Reviewing a minibinder against an L,D-TPase catalytic domain

The surface this binder covers, on a bacterial L,D-TPase catalytic domain-containing protein, consists of a short helical stretch and neighbouring loops, rich in aromatic and charged side chains. The binder has 63 residues. All structures and binding outcomes here are predictions, with no measurements behind them.

Target sequence: MLGALLGLFVASAAHASGTTHADKVVVIKGENLLLLLHNGKILKSYKVAVGRNPGRRVRRGDNRTPEGNYVIDRRNPRSGFYKALHISYPNASDIRMAKKLGVSPGGEVLIHGLPEGFEDLGASHADFNWTRGCIAVSNEEMDEIWDLVADGTPVRILP

Starting binder: MTEKERKRYIKEFKEAKEEALSPELKEEIQGIIQEVKNGKLKKAAKLVLKIVKLKLHVDKMMQ

Backbone model:
């Protein structure tokens, strides 16, 4: 019982099992960077590909990556892009902007790996932006992100 | 490279140029086409081709 109680309090910390988990994800589109943070310190840094069109997403099909504050709200271990974490796009601000413009904000903004047949690109996949607005990493990097980022983790996407 | 390989790469890079999203990438691909016509194909050029193929693959998945 003592080990179980300590396990509960330490399981929050020992859930890491010698591994520190991210408590925030920061994407900097202009630098093509995704940062995993823990207590304000950089835990991991990845070069990413983002939407092939620059600027903040405002509508379905604009090939832009959104900007703002989100959370990881679900995940898919068997994605067509290897593994995927779902970003909570659209947020309230995105919905208000889409209504103002009379358009659909769209959805399905992901952090994901590479599809079958493209794994050998590795990190070089991100030498230019090829996505339709999602945030892409190599499959090895996606495995790290998958293990380090829990559902509910905040995501900040910056220009 | 063989003449068959040269013709194949020129065709593939011409198609990639049509799909390039930026003027800068289009200019880069045009330079690669010229190099392939001269029998040269750098590793970096093969990478460019594969990333454009990835973009096209994604477009087909999302149609």
């Amino acid at each position: 019982m003592l080990g179980a109680l300590l396990g509960l309090f330490v399981a929050s910390a020992a859930h890491a099992s010698g591994t520190t988990h991210a408590d925030k994800v920061v994407v900097i589109k202009g630098e093509n960077l995704l940062l995993l943070l823990h207590n304000g310190k950089i835990l991991k840094s990845y070069k990413v590909a983002v939407g092939r069109n620059p600027g903040r997403r405002v509508r379905r099909g604009d090939n832009r990556t959104p900007e703002g504050n989100y959370v990881i709200d679900r995940r898919n271990p068997r994605s067509g892009f290897y593994k995927a974490l779902h970003i909570s796009y659209p947020n309230a601000s995105d919905i208000r902007m889409a209504k103002k413009l009379g358009v659909s904000p769209g959805g399905e903004v992901l952090i994901h790996g590479l599809p079958e047949g493209f794994e050998d690109l590795g990190a070089s996949h991100a030498d230019f932006n090829w996505t339709r607005g999602c945030i892409a990493v190599s499959n090895e990097e996606m495995d790290e992100i998958w293990d380090l980022v829990a559902d509910g983790t905040p995501v900040r996407i910056l220009p | 490279m063989t003449e068959k390989e040269r013709k194949r790469y020129i065709k593939e890079f011409k198609e990639a140029k049509e799909e390039a999203l930026s003027p800068e990438l289009k200019e880069e691909i045009q330079g690669i086409i010229q190099e392939v016509k001269n029998g040269k194909l750098k590793k970096a050029a093969k990478l460019v081709l594969k990333i454009v193929k990835l973009k096209l693959h994604v477009d087909k998945m999302m149609q």

The binder meets the target mainly through its third helix. Each variant is made from and compared with the template, the best design so far.

The variant with M to A at position 62 should bind about as well as the template. Alanine still touches the target's R132, as methionine does, suggesting that the longer side chain adds little. The template keeps methionine.

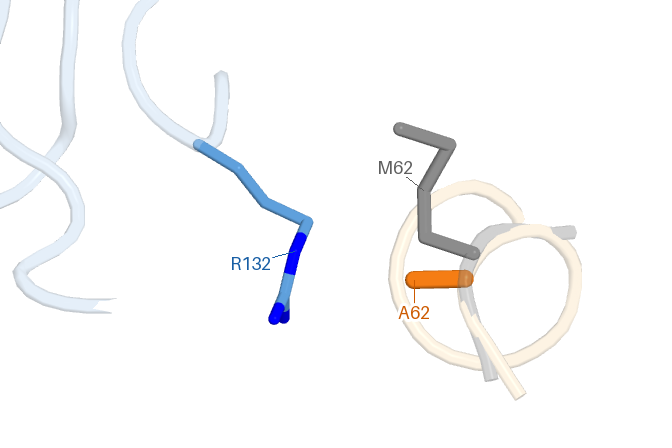
M to A at position 62 beside target R132, with the old side chain gray, the new one orange and target residues blue. Here and below, any dashes link polar atoms that lie close in one sampled model; the description keeps to bonds found in a majority of the models.

The binder bearing L to E at position 54 is predicted to fall far short of the template. Leucine lies against the target's P115, F118 and W130, whereas the variant cannot be placed reliably. Burying a carboxylate among these rings is probably costly.

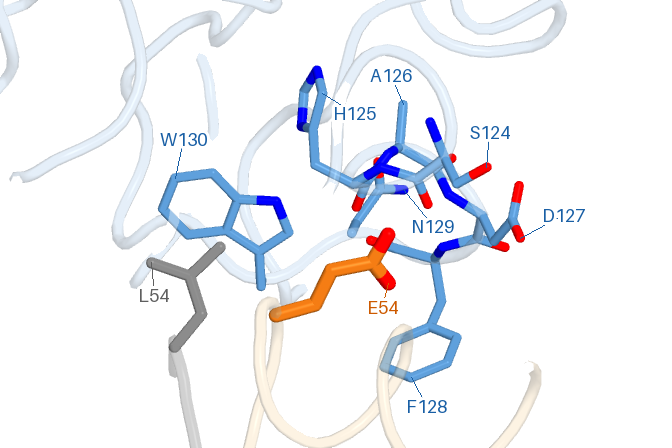
L to E at position 54, overlaid on the template's pose, with target residues S124 through W130.

With K to M at position 53 and K to G at position 55, the binder's modelled hold is much weaker. In the template, binder K53 grazes target F118, and binder K55 rests against target R52 despite their like charges. The variant's placement is uncertain. Glycine may loosen the helix, but neither swap is tested alone.

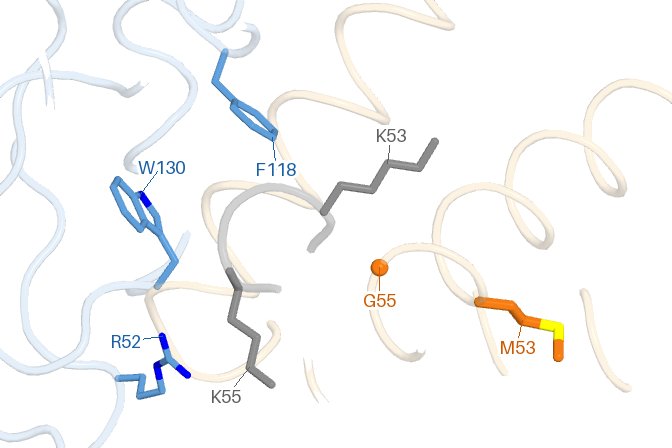
K to M at 53 and K to G at 55, overlaid on the template's pose, with target R52, F118 and W130.

When L to P at position 25 and K to A at position 50 are introduced, predicted binding declines sharply. Binder L25 touches target F128. Binder K50 lies along target F118 and L121, hydrogen-bonds to the G117 backbone and forms a salt bridge with D120. No dependable complex emerges. Alanine cannot make those polar bonds, and proline may disrupt the second helix, so either could be responsible.

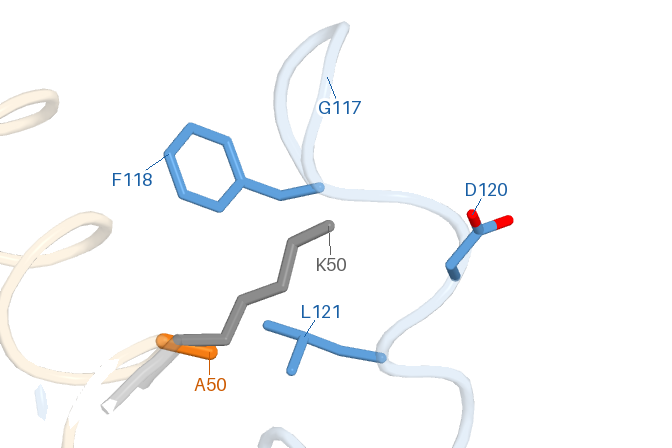
K to A at position 50, with target G117, F118, D120 and L121.

With K to R at position 50 and L to T at position 54, binding is presumably much reduced. The binding geometry becomes unclear. Arginine keeps the charge facing target D120 but changes its shape, while threonine offers less nonpolar surface to target P115, F118 and W130. Their effects cannot be separated.

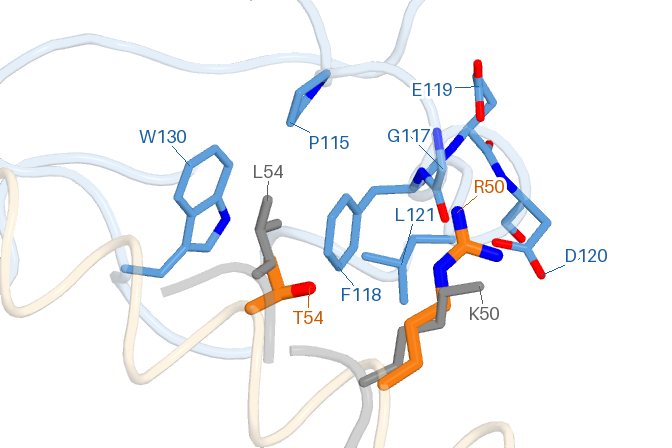
K to R at 50 and L to T at 54, overlaid on the template's pose, with target residues including P115, F118, D120 and W130.

M to F at position 62 is a large predicted improvement on the template. Phenylalanine keeps the contact with target R132 and also reaches F81. Since alanine changed little here, the gain plausibly comes from a ring that suits both an aromatic neighbour and arginine's flat, charged end. Elsewhere, binder L47 gains contact with target F128 as L25 loses it, and binder K53 and K55 settle against target F118 and W130, respectively. This variant becomes the template.

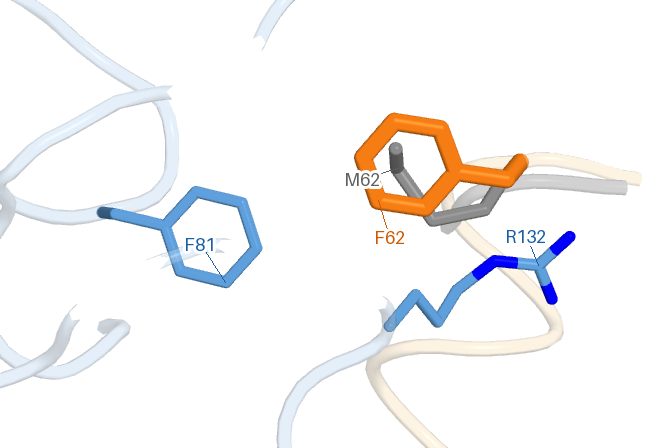
M to F at position 62, with target F81 and R132.

The variant with D to Q at position 59 should bind less tightly than the template. Aspartate forms salt bridges with the target's R52 and R132, while neutral glutamine finds no lasting partner. Negative charge appears to matter here, so aspartate stays.

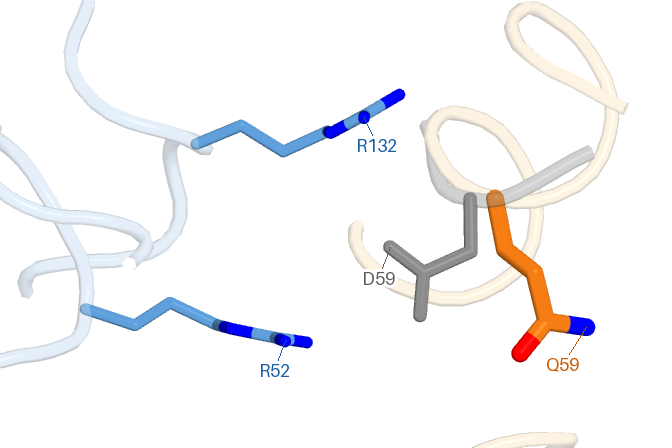
D to Q at position 59, with target R52 and R132.

The binder bearing K to F at position 55 and D to H at position 59 is expected to perform far worse than the template. Phenylalanine keeps lysine's contact with target W130 and also meets R52 and F128. Histidine hydrogen-bonds to the target's W130 backbone and touches R132, but the salt bridges are gone. Binder L47 and V48 also leave target F128, and binder I51 leaves target H125. The new contacts apparently cannot offset these losses.

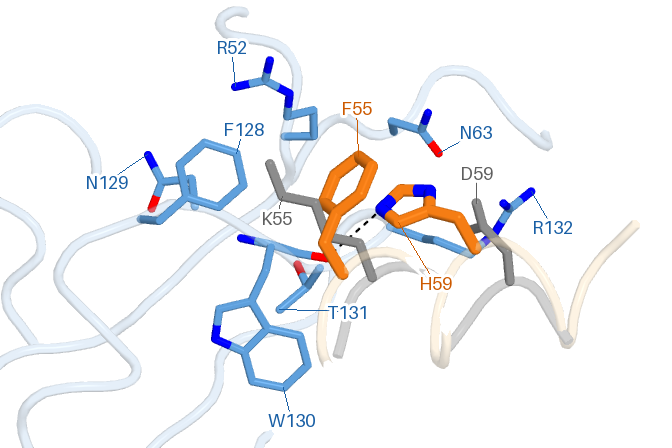
K to F at 55 and D to H at 59, with target residues including R52, F128, W130 and R132.

With K to M at position 40 and K to R at position 53, the binder's computed hold is stronger. Position 40, in a loop, makes no sustained target contact before or after, and arginine lies against target F118 as lysine did. The new contacts come from binder K43, which forms a salt bridge with target D127 and touches F128. The effect may be indirect, and neither swap can be credited alone. Both enter the template.

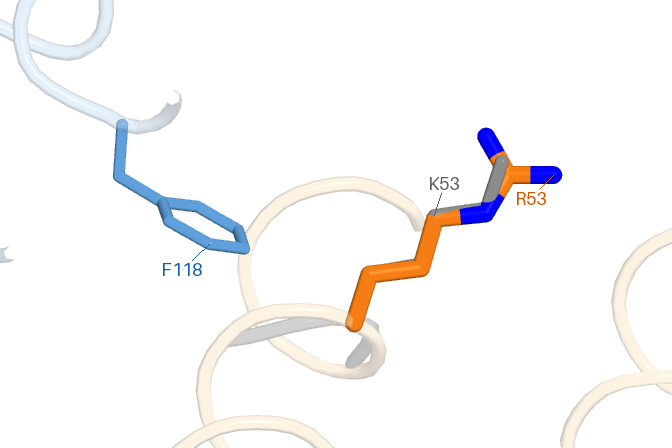
K to R at position 53, with target F118.

When L to R at position 54 is introduced, predicted binding drops steeply. Leucine's fit against target P115, F118 and W130 gives way to an uncertain arrangement. As glutamate also fared badly, this nonpolar patch seems to reject charge of either sign.

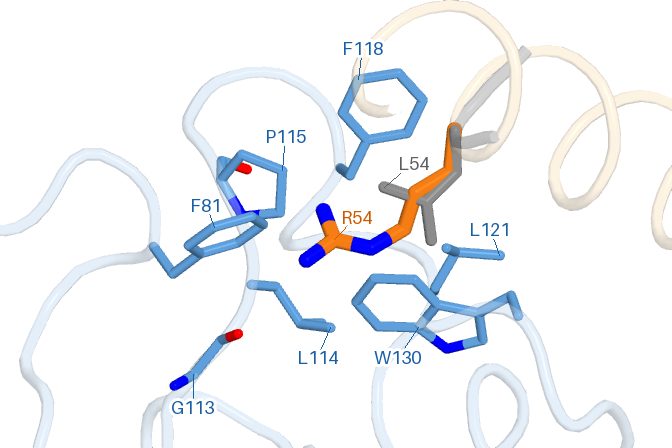
L to R at position 54, overlaid on the template's pose, with target residues including P115, F118 and W130.

With L to Y at both positions 47 and 54, binding is presumably far weaker. Binder L47 normally touches target S124 and F128, while L54 sits among the target's rings. The variant has no reliable placement. Tyrosine may be too bulky or too polar at either site.

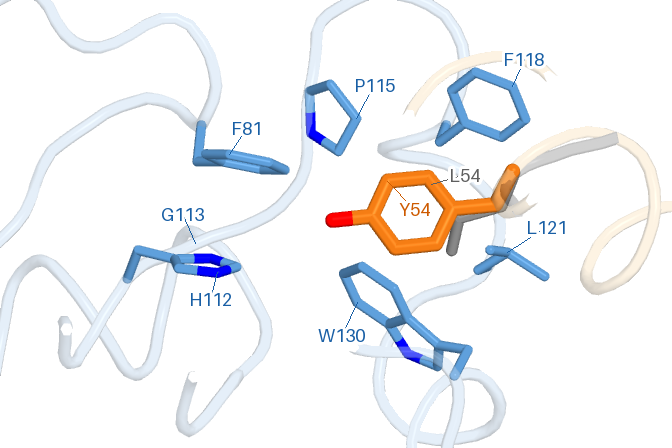
L to Y at position 54, overlaid on the template's pose, with target residues including F81, P115, F118 and W130.

L to E at position 47 with M to P at position 61 is a large predicted step back. The template's L47 meets target S124 and F128, and its M61 covers target G80 and F81, but the variant's position is unresolved. Glutamate could be repelled by the target's nearby D127, and proline could distort the helix end.

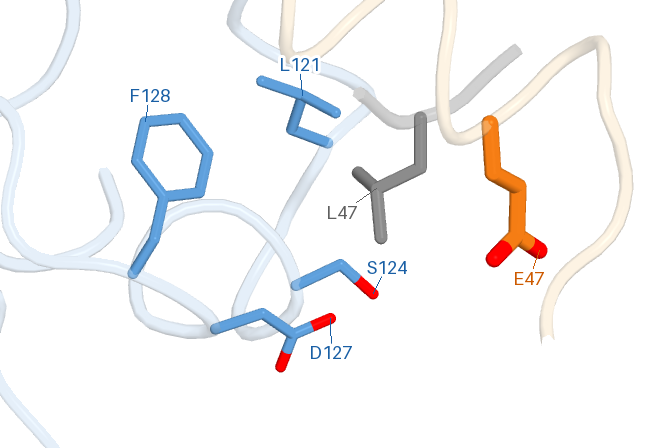
L to E at position 47, with target L121, S124, D127 and F128.

The variant with L to V at position 54 should bind far less tightly than the template. Valine still touches target F118 and W130 but misses P115. Binder K50 also loses its contact with target F118 and its hydrogen bond to the G117 backbone. Being nonpolar is apparently not enough, and leucine's reach and shape may help seat the neighbouring helical turn.

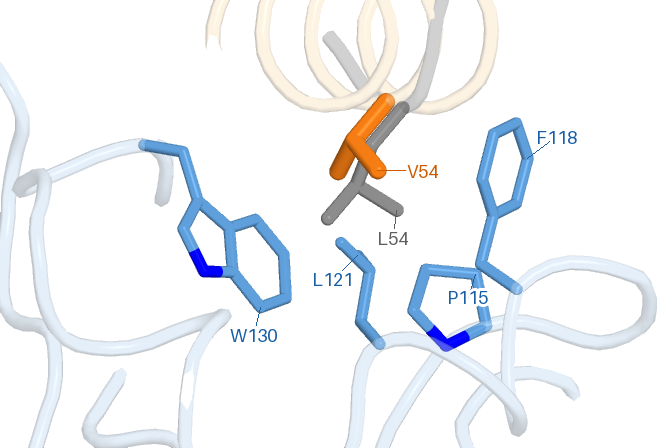
L to V at position 54, with target P115, F118, L121 and W130.

The binder bearing K to E at position 50 and R to E at position 53 is predicted to do much worse than the template. Both original side chains lie against target F118, and the lysine also bonds to G117 and D120. No trustworthy arrangement is found for the variant. Repulsion from target D120 is plausible, though neither charge reversal is isolated.

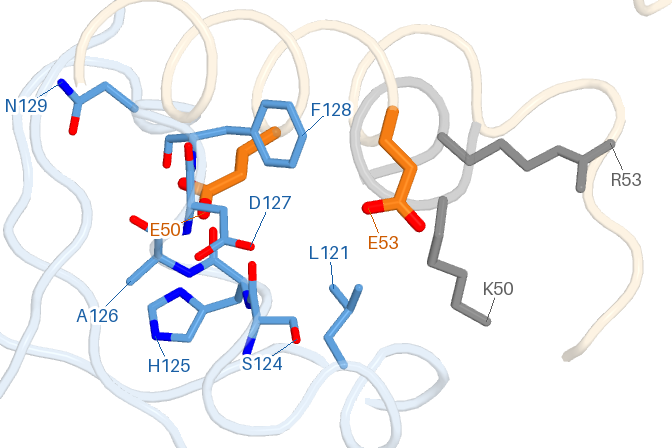
K to E at 50 and R to E at 53, overlaid on the template's pose, with target L121 and S124 through N129.

With V to P at position 58, the binder's modelled hold is far weaker. Valine nestles among target F81, W130 and R132, whereas the variant's docking is uncertain. Proline lacks the backbone hydrogen a helix needs and probably bends this segment.

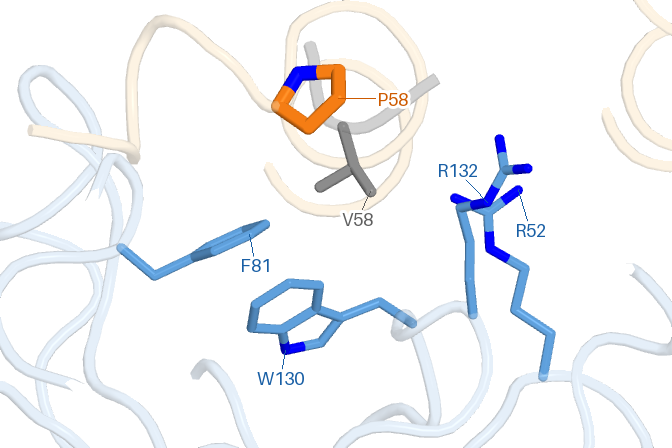
V to P at position 58, overlaid on the template's pose, with target R52, F81, W130 and R132.

When V to A at position 58 and D to N at position 59 are introduced, predicted binding falls markedly. Alanine keeps target W130 but loses F81 and R132, and asparagine gives up the salt bridges, only brushing R132. Binder L47, I51 and F62 lose touch with target S124, W130 and F81, respectively. Binder E28 gains a salt bridge with target R52, but binder K55 brings a like charge close to that arginine. Lost bulk and lost charge may both contribute.

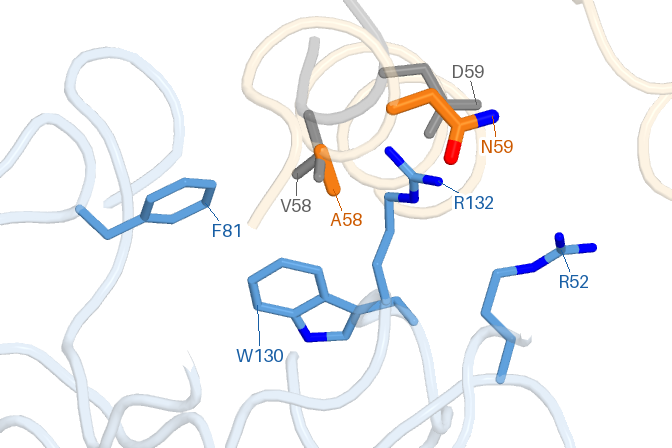
V to A at 58 and D to N at 59, with target R52, F81, W130 and R132.

The best design overall carries M to F at position 62, K to M at position 40 and K to R at position 53. It is predicted to bind far better than the starting binder, with a confidently modelled interface.

Final binder: MTEKERKRYIKEFKEAKEEALSPELKEEIQGIIQEVKNGMLKKAAKLVLKIVRLKLHVDKMFQ

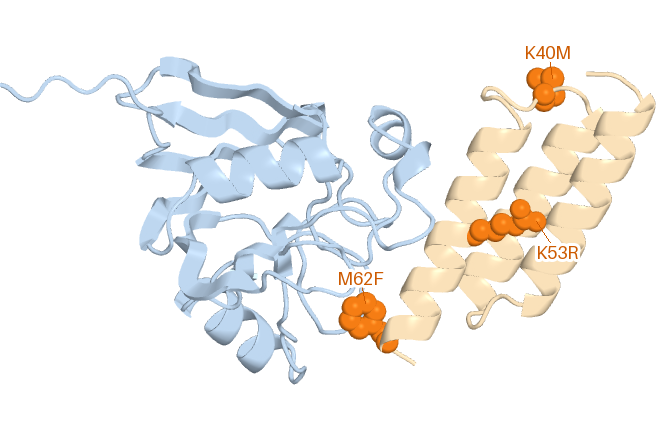
The whole final complex, with the target pale blue, the binder pale orange and side chains that differ from the start as orange spheres.

The predictions favor an unbroken helix with closely fitting nonpolar side chains. Binder position 54 wants leucine against target P115, F118 and W130, with valine at 58 and phenylalanine at 62 covering target F81 and R132. Binder L47, V48, I51, H57 and M61 extend this face, though none is tested alone.

Around that face, the predictions favor complementary charge: aspartate at binder position 59 for target R52 and R132 and, on less direct evidence, lysines at 50 and 43 for target D120 and D127. Binder M40 and R53 are supported only as a pair. They argue against charge or a smaller side chain at 54, a neutral residue at 59, and proline within the binding helix.